A tryptophan, with its broad double ring, sits on a helix of our target, a DUF2867 domain-containing protein from Phyllobacteriaceae. It shares the binding site with leucines, prolines, a phenylalanine and a positively charged stretch of arginines and lysine.

The target sequence: MTVSVDTVPVRLPDPALEGADWADAYTAETARPFDTARLAAEAMVRAFPAWTKPLLLLRNLVVLPLGLKGANRLPRRDMVGIFPVVSETPARFVGGFDDRHLDFRVIVDLSPAGPERQRIKLTTMIRRHNIAGRVYLAAVMPFHRAIIRSALKRLMASA

The starting design, a 68-residue minibinder that meets the site with two helices: SKEALIEAAAKAIEIFQQVMYEAIEEERKNVGDDEEDQEELDFIYNLSLSLFSEVMSTYLKAAIKALQ

Co-folded model of the target and the binder:
């Protein structure tokens, strides 16, 4: 079974992050629908490949001297992985945080894709505040693409 | 000492390389024979190692300067 992960365009502006100046989105279909977008988001985080773990060390070494904060700058209340929950409905999950260098949102949308099939769309929206934020995003972009593609493929294959 | 700092940086790079290599090789088994996916893993491995090495070099230069 071949799993297909496609990129799709993102229309800005969007209420999920006002002022966002960068976005991408990936979509895939599953034969085993999730009951809620939050459950899909939780499954995505669990599907991250193992090579992301040493990258967290690299990230921390880079962000420390630049003054960028770790993932948990905000008071911790409700989390999916490292993402504070911003809002959720059964069909849409929004997580993210704001930082002095960039604001970040991850959005998971569920929609029907036919009989007993579901489309999952993962959207990332970012507002870059300064040159440090722009440089950081540029360095992270190839890793971001690879992580999302791997996680969606693993999630769709297990469903 | 300067020599101790150089050795620590070299060791850190060696450890990162080993950990990343093992994780990437495990992922190669998961993606199978897809040439595009294999090339993506090659790119990620080489980029992460290159970036880590540059970060360690930067830290090493700063630490040596602090000894002066």
């Amino acid at each position: 079974m071949t799993v297909s992960v496609d990129t799709v365009p993102v229309r800005l502006p969007d209420p999920a992050l006002e002022g966002a100046d960068w976005a991408d989105a990936y979509t895939a279909e599953t034969a085993r629908p999730f009951d809620t977008a939050r459950l899909a988001a939780e499954a995505m985080v669990r599907a991250f490949p193992a090579w992301t773990k040493p990258l967290l060390l690299l990230r921390n070494l880079v962000v420390l001297p630049l003054g960028l904060k770790g993932a948990n700058r905000l008071p911790r209340r409700d989390m999916v992985g490292i993402f504070p929950v911003v809002s959720e409905t059964p069909a849409r999950f929004v997580g993210g945080f704001d930082d002095r260098h960039l604001d970040f949102r991850v959005i998971v949308d569920l929609s029907p894709a036919g009989p007993e099939r579901q489309r999952i769309k993962l959207t990332t929206m970012i507002r870059r505040h300064n040159i440090a934020g722009r440089v950081y995003l540029a360095a992270v972009m190839p890793f971001h693409r690879a992580i999302i593609r791997s996680a969606l493929k693993r999630l769709m294959a297990s469903a | 000492s300067k020599e101790a700092l150089i050795e620590a940086a070299a060791k850190a790079i060696e450890i990162f390389q080993q950990v990343m290599y093992e994780a990437i090789e495990e992922e190669r088994k998961n993606v199978g024979d897809d040439e595009e996916d294999q090339e993506e893993l090659d790119f990620i491995y080489n980029l992460s190692l290159s970036l880590f090495s540059e970060v360690m070099s930067t830290y090493l230069k700063a630490a040596i300067k602090a000894l002066q």

Every structure here, and the effect of every mutation, is computed rather than measured. Each round alters the parent sequence, meaning the best design so far, and mutations always refer to the binder.

## Round 1: E40D

Q: Binder E40, on helix 2, forms salt bridges with target R145 and R149 and rests against A146. Does E40D represent an improvement in predicted binding?

A: No, it is neither better nor worse, and the parent sequence stays. The shorter aspartate keeps only the bridge to R145, and some helix 2 packing is lost. New contacts, including a bridge from binder D34 to target R149, may compensate.

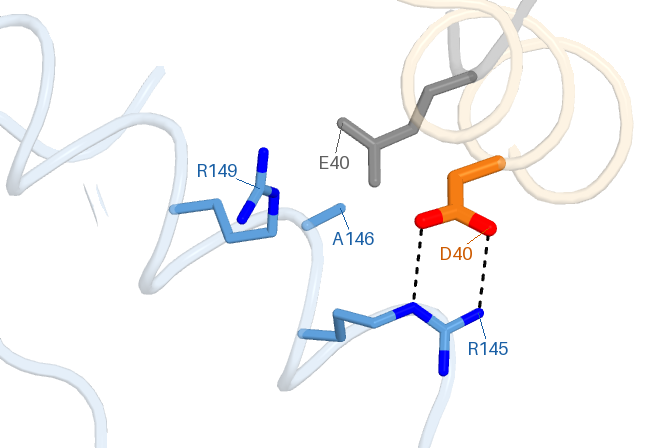
E40D beside target R145, A146 and R149, with the old side chain gray, the new one orange and target residues blue. Dashes in these pictures mark polar contacts in a single prediction; the text goes by what most predictions agree on, which may be fewer bonds.

## Round 2: F16W

Q: Binder F16, on helix 1, lies against target P54. Can you tell me whether F16W is predicted to improve on the parent sequence?

A: No, the two are roughly equal, so F16 remains. Tryptophan touches target P54 and L58 and donates a hydrogen bond to the P54 backbone. A larger ring appears to fit, though its extra contacts bring no clear advantage.

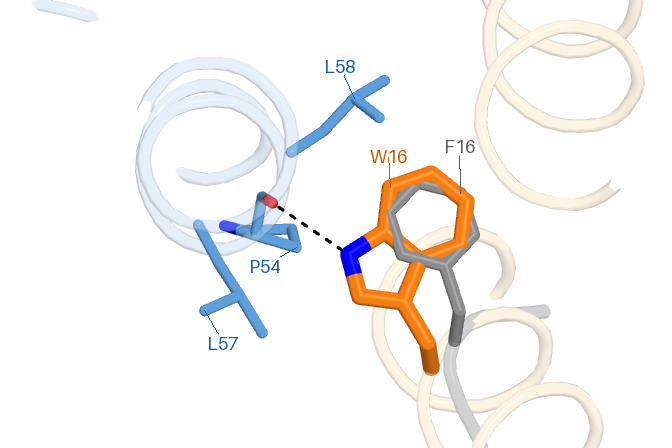
F16W with target P54, L57 and L58.

## Round 3: N30F

Q: Binder N30, on helix 1, only grazes target R154. Does N30F undermine what the parent sequence already does well?

A: No, it builds on it, with a large predicted gain, and N30F is carried forward. The ring lies against target K153 and R154. Lysine and arginine carry their charges on long hydrocarbon stems, which probably suit phenylalanine better than a short, polar asparagine.

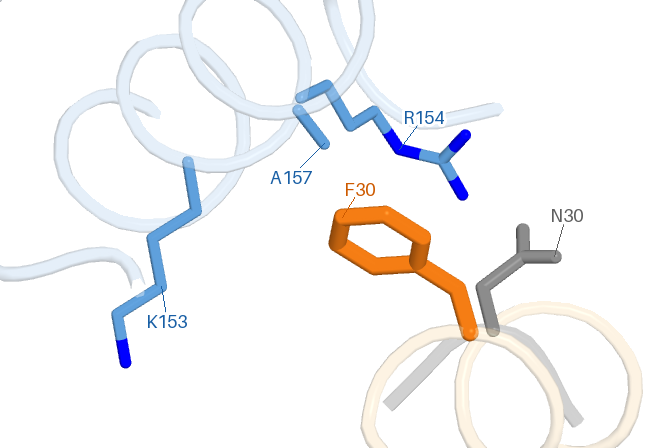
N30F with target K153, R154 and A157.

## Round 4: S48G

Q: Binder S48, on helix 2, sits against target F143. What does S48G do to binding?

A: It impairs predicted binding, so serine stays. Glycine makes only faint contact with target L55, L58 and F143, and binder F16 loses a contact with target L58. Removing the side chain may leave a gap, and glycine's flexibility may also loosen the helix.

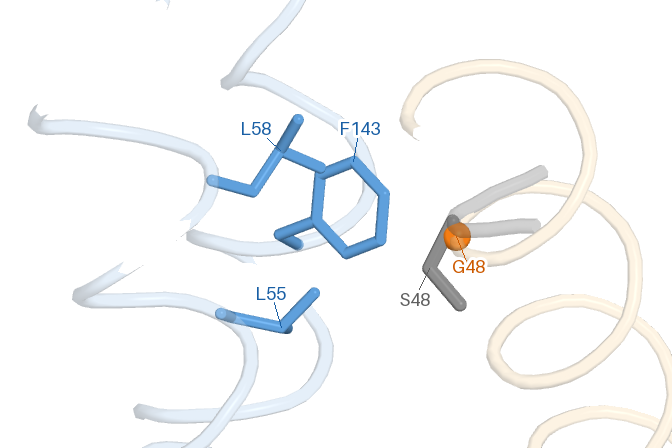
S48G with target L55, L58 and F143.

## Round 5: L41Y/F52L

Q: On helix 2, binder L41 brushes target W51, while binder F52 presses against target L58 and L61. What verdict would you give L41Y/F52L?

A: Unfavourable: predicted binding drops sharply, and the pair is discarded. The variant cannot be placed reliably on the target, so there are no new contacts to interpret. Losing the ring at 52 could thin the packing, but either mutation may be responsible.

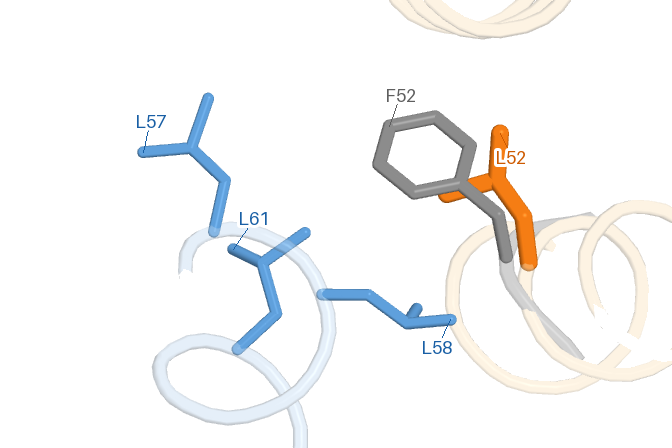
F52L with target L57, L58 and L61.

## Round 6: V19L

Q: Binder V19, on helix 1, touches target P54. Is V19L an improvement?

A: Yes, predicted binding improves, and V19L joins the parent sequence. Leucine touches the same proline, so the contacts alone do not explain the gain. It may fill the space more snugly, and it generally favours a helix more than valine does.

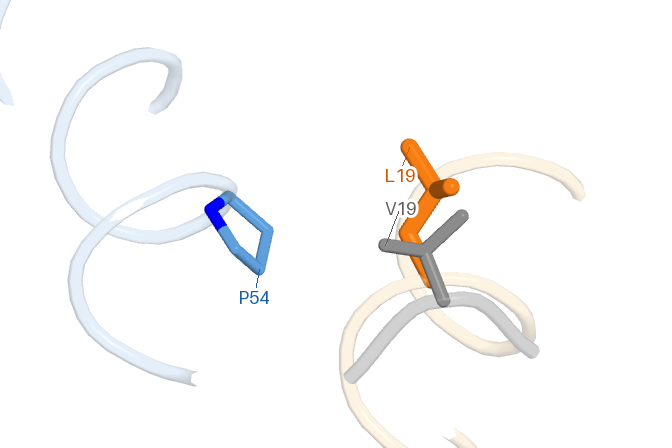
V19L with target P54.

## Round 7: F16Y/A23G

Q: On helix 1, binder F16 now meets target P54 and L58, and binder A23 meets target A50 and W51. Would you expect F16Y/A23G to improve on the parent sequence?

A: Yes, it is a predicted improvement, and both mutations are kept. Tyrosine retains phenylalanine's partners, glycine hardly reaches alanine's, and binder F30 gains target A157. The helix may settle a little differently, but neither mutation can be credited alone.

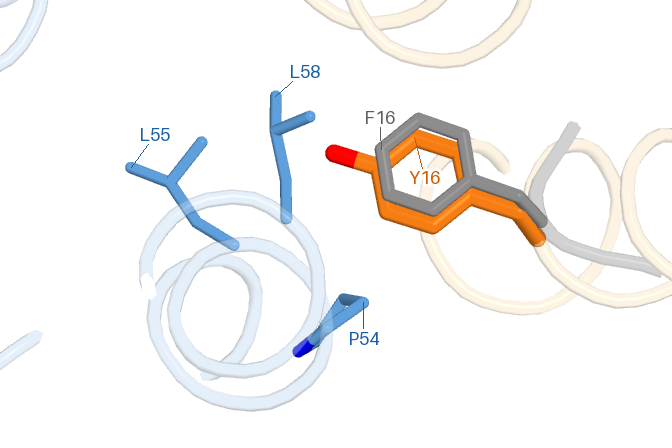
F16Y with target P54, L55 and L58.

## Round 8: L41Y/L51E

Q: On helix 2, binder L41 skims target W51, and binder L51 nestles against target L58 and F143. Does L41Y/L51E undermine the parent sequence?

A: Yes, severely in the prediction, and it is dropped. No dependable bound arrangement emerges. Burying a charge among nonpolar side chains is a plausible cost, but L41Y is also present in round 5 and could contribute to both losses.

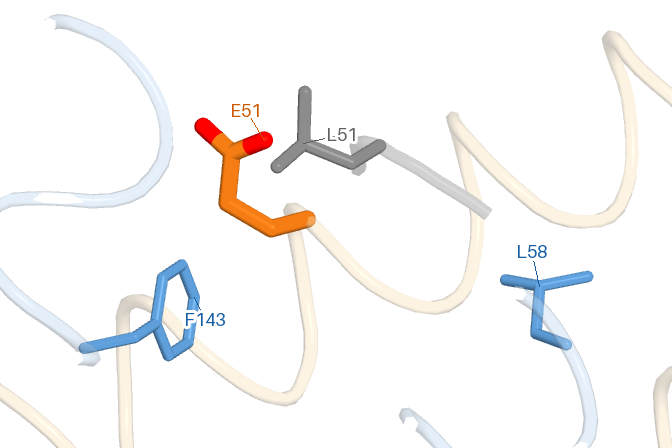
L51E with target L58 and F143.

## Round 9: E27R

Q: Binder E27, on helix 1, leans on target W51, hydrogen-bonds to S150 and forms a salt bridge with R154. What does E27R do to binding?

A: It greatly impairs predicted binding, and E27 stays. The binder's position on the target becomes uncertain. Reversing the charge probably turns attraction to target R154 into repulsion, and may break the hydrogen bond too.

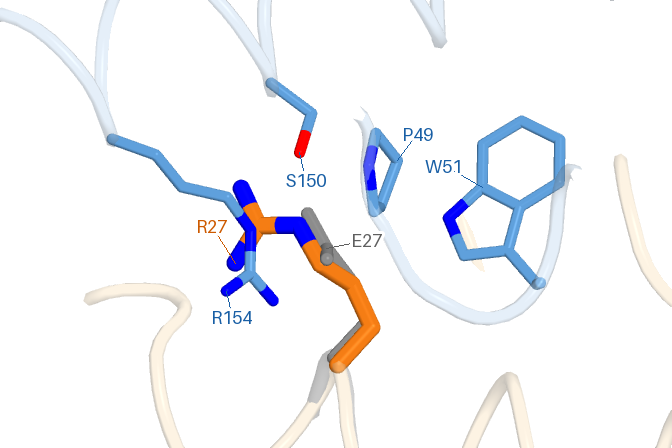
E27R, laid onto the parent's pose, with target P49, W51, S150 and R154.

## Round 10: Y59K

Q: Binder Y59, on helix 2, hydrogen-bonds to the backbone of target L61. What is your verdict on Y59K?

A: Neutral: predicted binding is flat, and tyrosine stays. Lysine makes the same backbone bond and lies along target L61 and P65. Other contacts appear nearby, while binder F30 loses target A157. Either long hydrogen-bond donor seems to serve here.

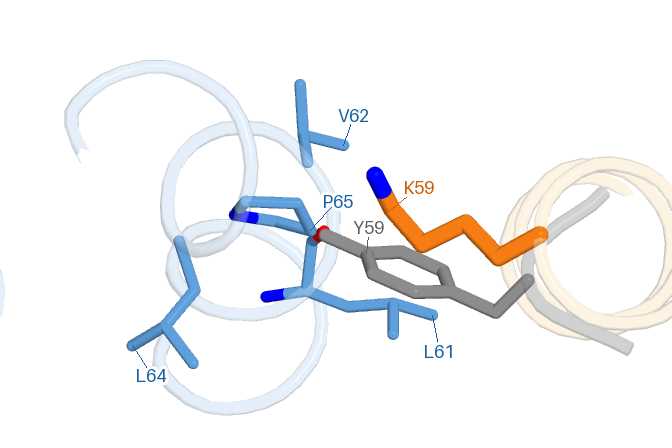
Y59K with target L61, V62, L64 and P65.

## Round 11: Y21H/T58I

Q: Neither binder Y21, on helix 1, nor binder T58, on helix 2, touches the target consistently. Does Y21H/T58I represent an improvement?

A: No, predicted binding is about the same, and neither mutation is kept. The new side chains also lack lasting target contacts, which probably explains the result. Binder M20 loses its contact with target W51 at no evident cost.

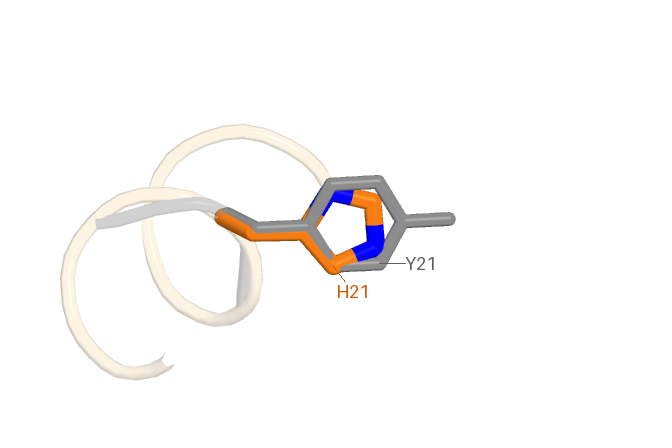
Y21H, with no target residue near enough to draw.

## Round 12: I44V

Q: Binder I44, on helix 2, fits among target W51, P142, F143 and A146. Would you say I44V is predicted to improve on the parent sequence?

A: No, it is roughly equal, and isoleucine remains. Valine, one carbon smaller, keeps only target W51 and F143. Nonpolar contact with these aromatic rings may be most of what the position needs.

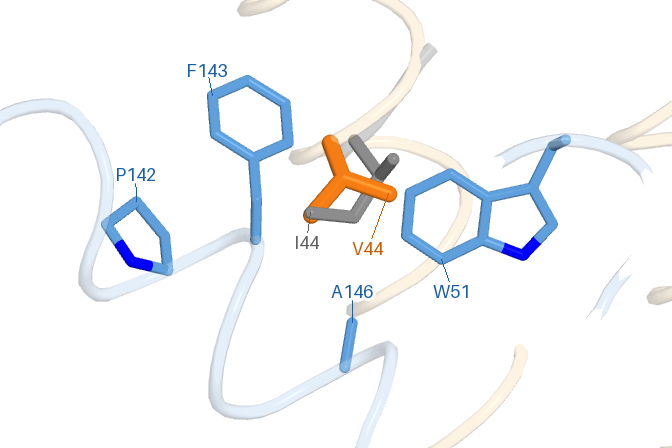
I44V with target W51, P142, F143 and A146.

## Round 13: Y16R/F52L

Q: Binder Y16 covers target P54 and L58, and binder F52, on the other helix, covers target L57, L58 and L61. Does Y16R/F52L undermine the parent sequence?

A: Yes, predicted binding falls steeply, and the pair is rejected. Arginine touches target P54 and L57, leucine keeps only L58, and binder L47 and S48 lose target P142 and F143, respectively. Removing both rings probably leaves this hydrophobic patch poorly covered, though each mutation's share is unknown.

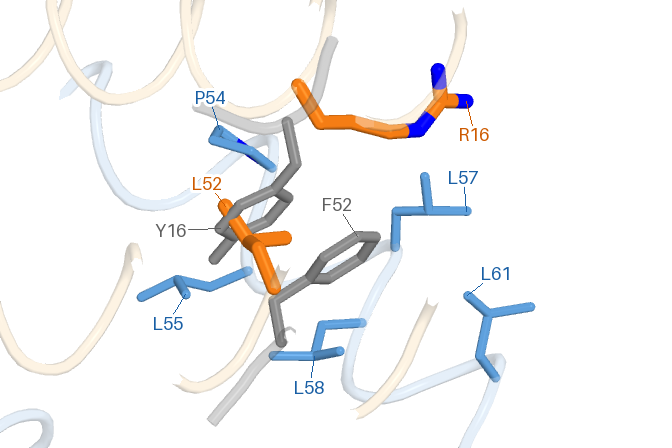
Y16R/F52L with target P54, L55, L57, L58 and L61.

## Round 14: E27M/L41R

Q: Binder E27 engages target W51, S150 and R154, while binder L41 scarcely reaches that tryptophan. What does E27M/L41R do to binding?

A: It strongly impairs predicted binding, leaving no trustworthy model of the complex, and the parent sequence stands. Methionine cannot form glutamate's salt bridge, and arginine adds positive charge near an already positive site. Either change, or both, could account for the loss.

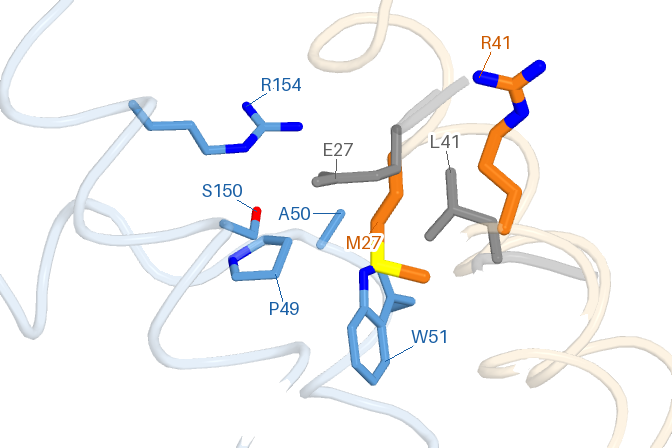
E27M/L41R, laid onto the parent's pose, with target P49, A50, W51, S150 and R154.

## Round 15: E40D

Q: Binder E40 still pairs with target R145 and R149 and touches A146. What verdict would you give E40D in the current parent sequence?

A: Unfavourable: predicted binding goes down, and glutamate stays. This time aspartate holds no consistent contact with the target, whereas in round 1 it keeps a salt bridge. Its shorter reach seems marginal, sufficient in one sequence background but not in another.

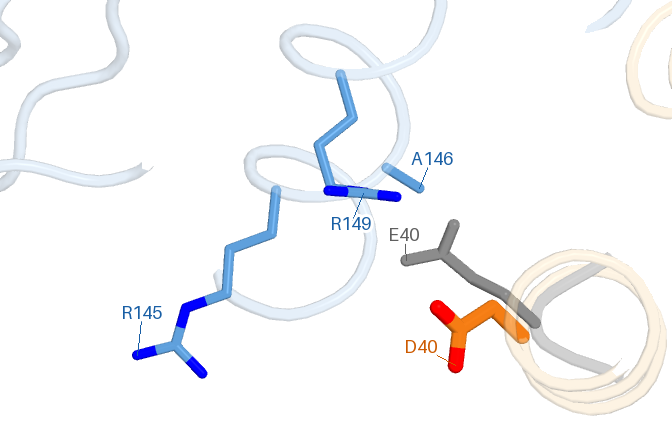
E40D with target R145, A146 and R149.

## Round 16: Y16V

Q: The ring of binder Y16 rests on target P54 and L58. Is Y16V an improvement?

A: No, it is a large predicted regression, so tyrosine remains. Valine merely brushes target P54 and L57. Since phenylalanine, tryptophan and tyrosine are all accommodated here, hydrophobicity alone appears insufficient without the reach and breadth of a ring.

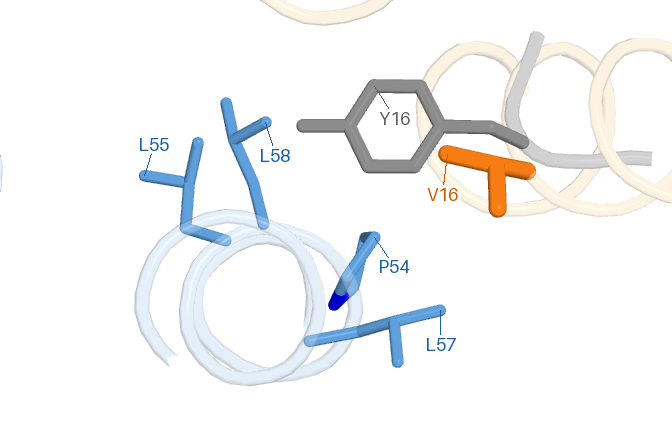
Y16V with target P54, L55, L57 and L58.

## Round 17: M20F

Q: Binder M20, on helix 1, lies against target W51, P54 and L55. Can you tell me whether M20F is predicted to improve on the parent sequence?

A: No, they are about level, and methionine stays. Phenylalanine keeps the same partners, and binder E27 gains a hydrogen bond to target W51. The position seems to accept either bulky nonpolar side chain.

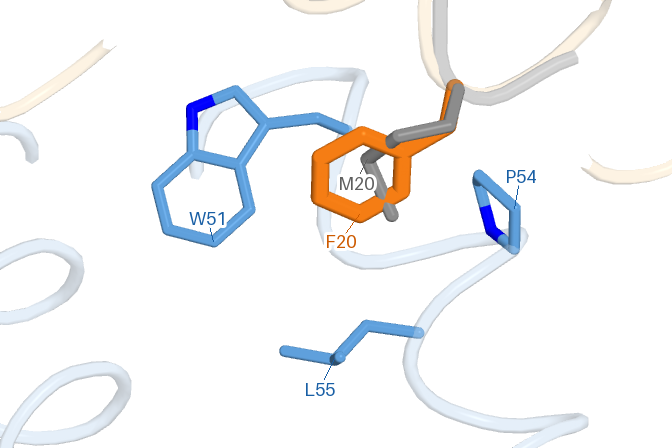
M20F with target W51, P54 and L55.

## Round 18: I44R

Q: Binder I44 contacts target W51, P142, F143 and A146. Does I44R undermine what the parent sequence does well?

A: Yes, predicted binding is far weaker, and the mutation is discarded. Arginine still touches target W51 and F143, but binder D37 loses its bridges to target R149 and K153, and binder E40 its bridge to target R145. Valine keeps the same aromatic partners without penalty, so arginine's charge or length is the likely cause.

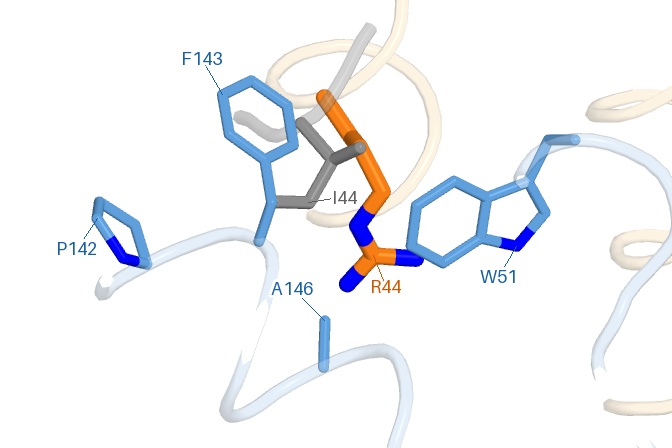
I44R with target W51, P142, F143 and A146.

## What the target wants

The best design of the series carries F16Y/V19L/A23G/N30F. It is predicted to bind far better than the start, with a confidently modelled interface.

Its sequence: SKEALIEAAAKAIEIYQQLMYEGIEEERKFVGDDEEDQEELDFIYNLSLSLFSEVMSTYLKAAIKALQ

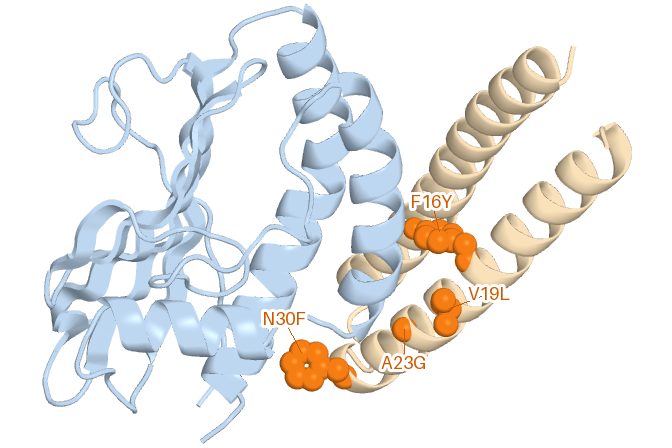
The final complex, with the target pale blue, the binder pale orange and side chains that differ from the start as orange spheres.

Over the target's hydrophobic stretch from W51 to L61, the predictions favour broad nonpolar cover: an aromatic ring at binder position 16, leucine over valine at 19, and methionine or phenylalanine at 20. Binder L51 and F52 look worth keeping, and glycine is accommodated at 23, although these positions change only in paired mutations. Against target F143, the predictions favour isoleucine or valine at binder position 44 and serine over glycine at 48.

Along the target's positive stretch from R145 to R154, they favour acidic partners with enough reach, namely binder E27 and E40, with the unvaried D37 also forming salt bridges. That stretch offers packing too: phenylalanine at binder position 30, against target K153 and R154, gives the largest predicted gain. Elsewhere, binder position 59 accepts tyrosine or lysine, and the paired change at 21 and 58 matters little.

The predictions disfavour arginine at binder positions 27 and 44, a small side chain such as valine at 16, and, in the final background, aspartate at 40. Every variant altering binder L41 also fares far worse, but always alongside another mutation, so its own role remains open.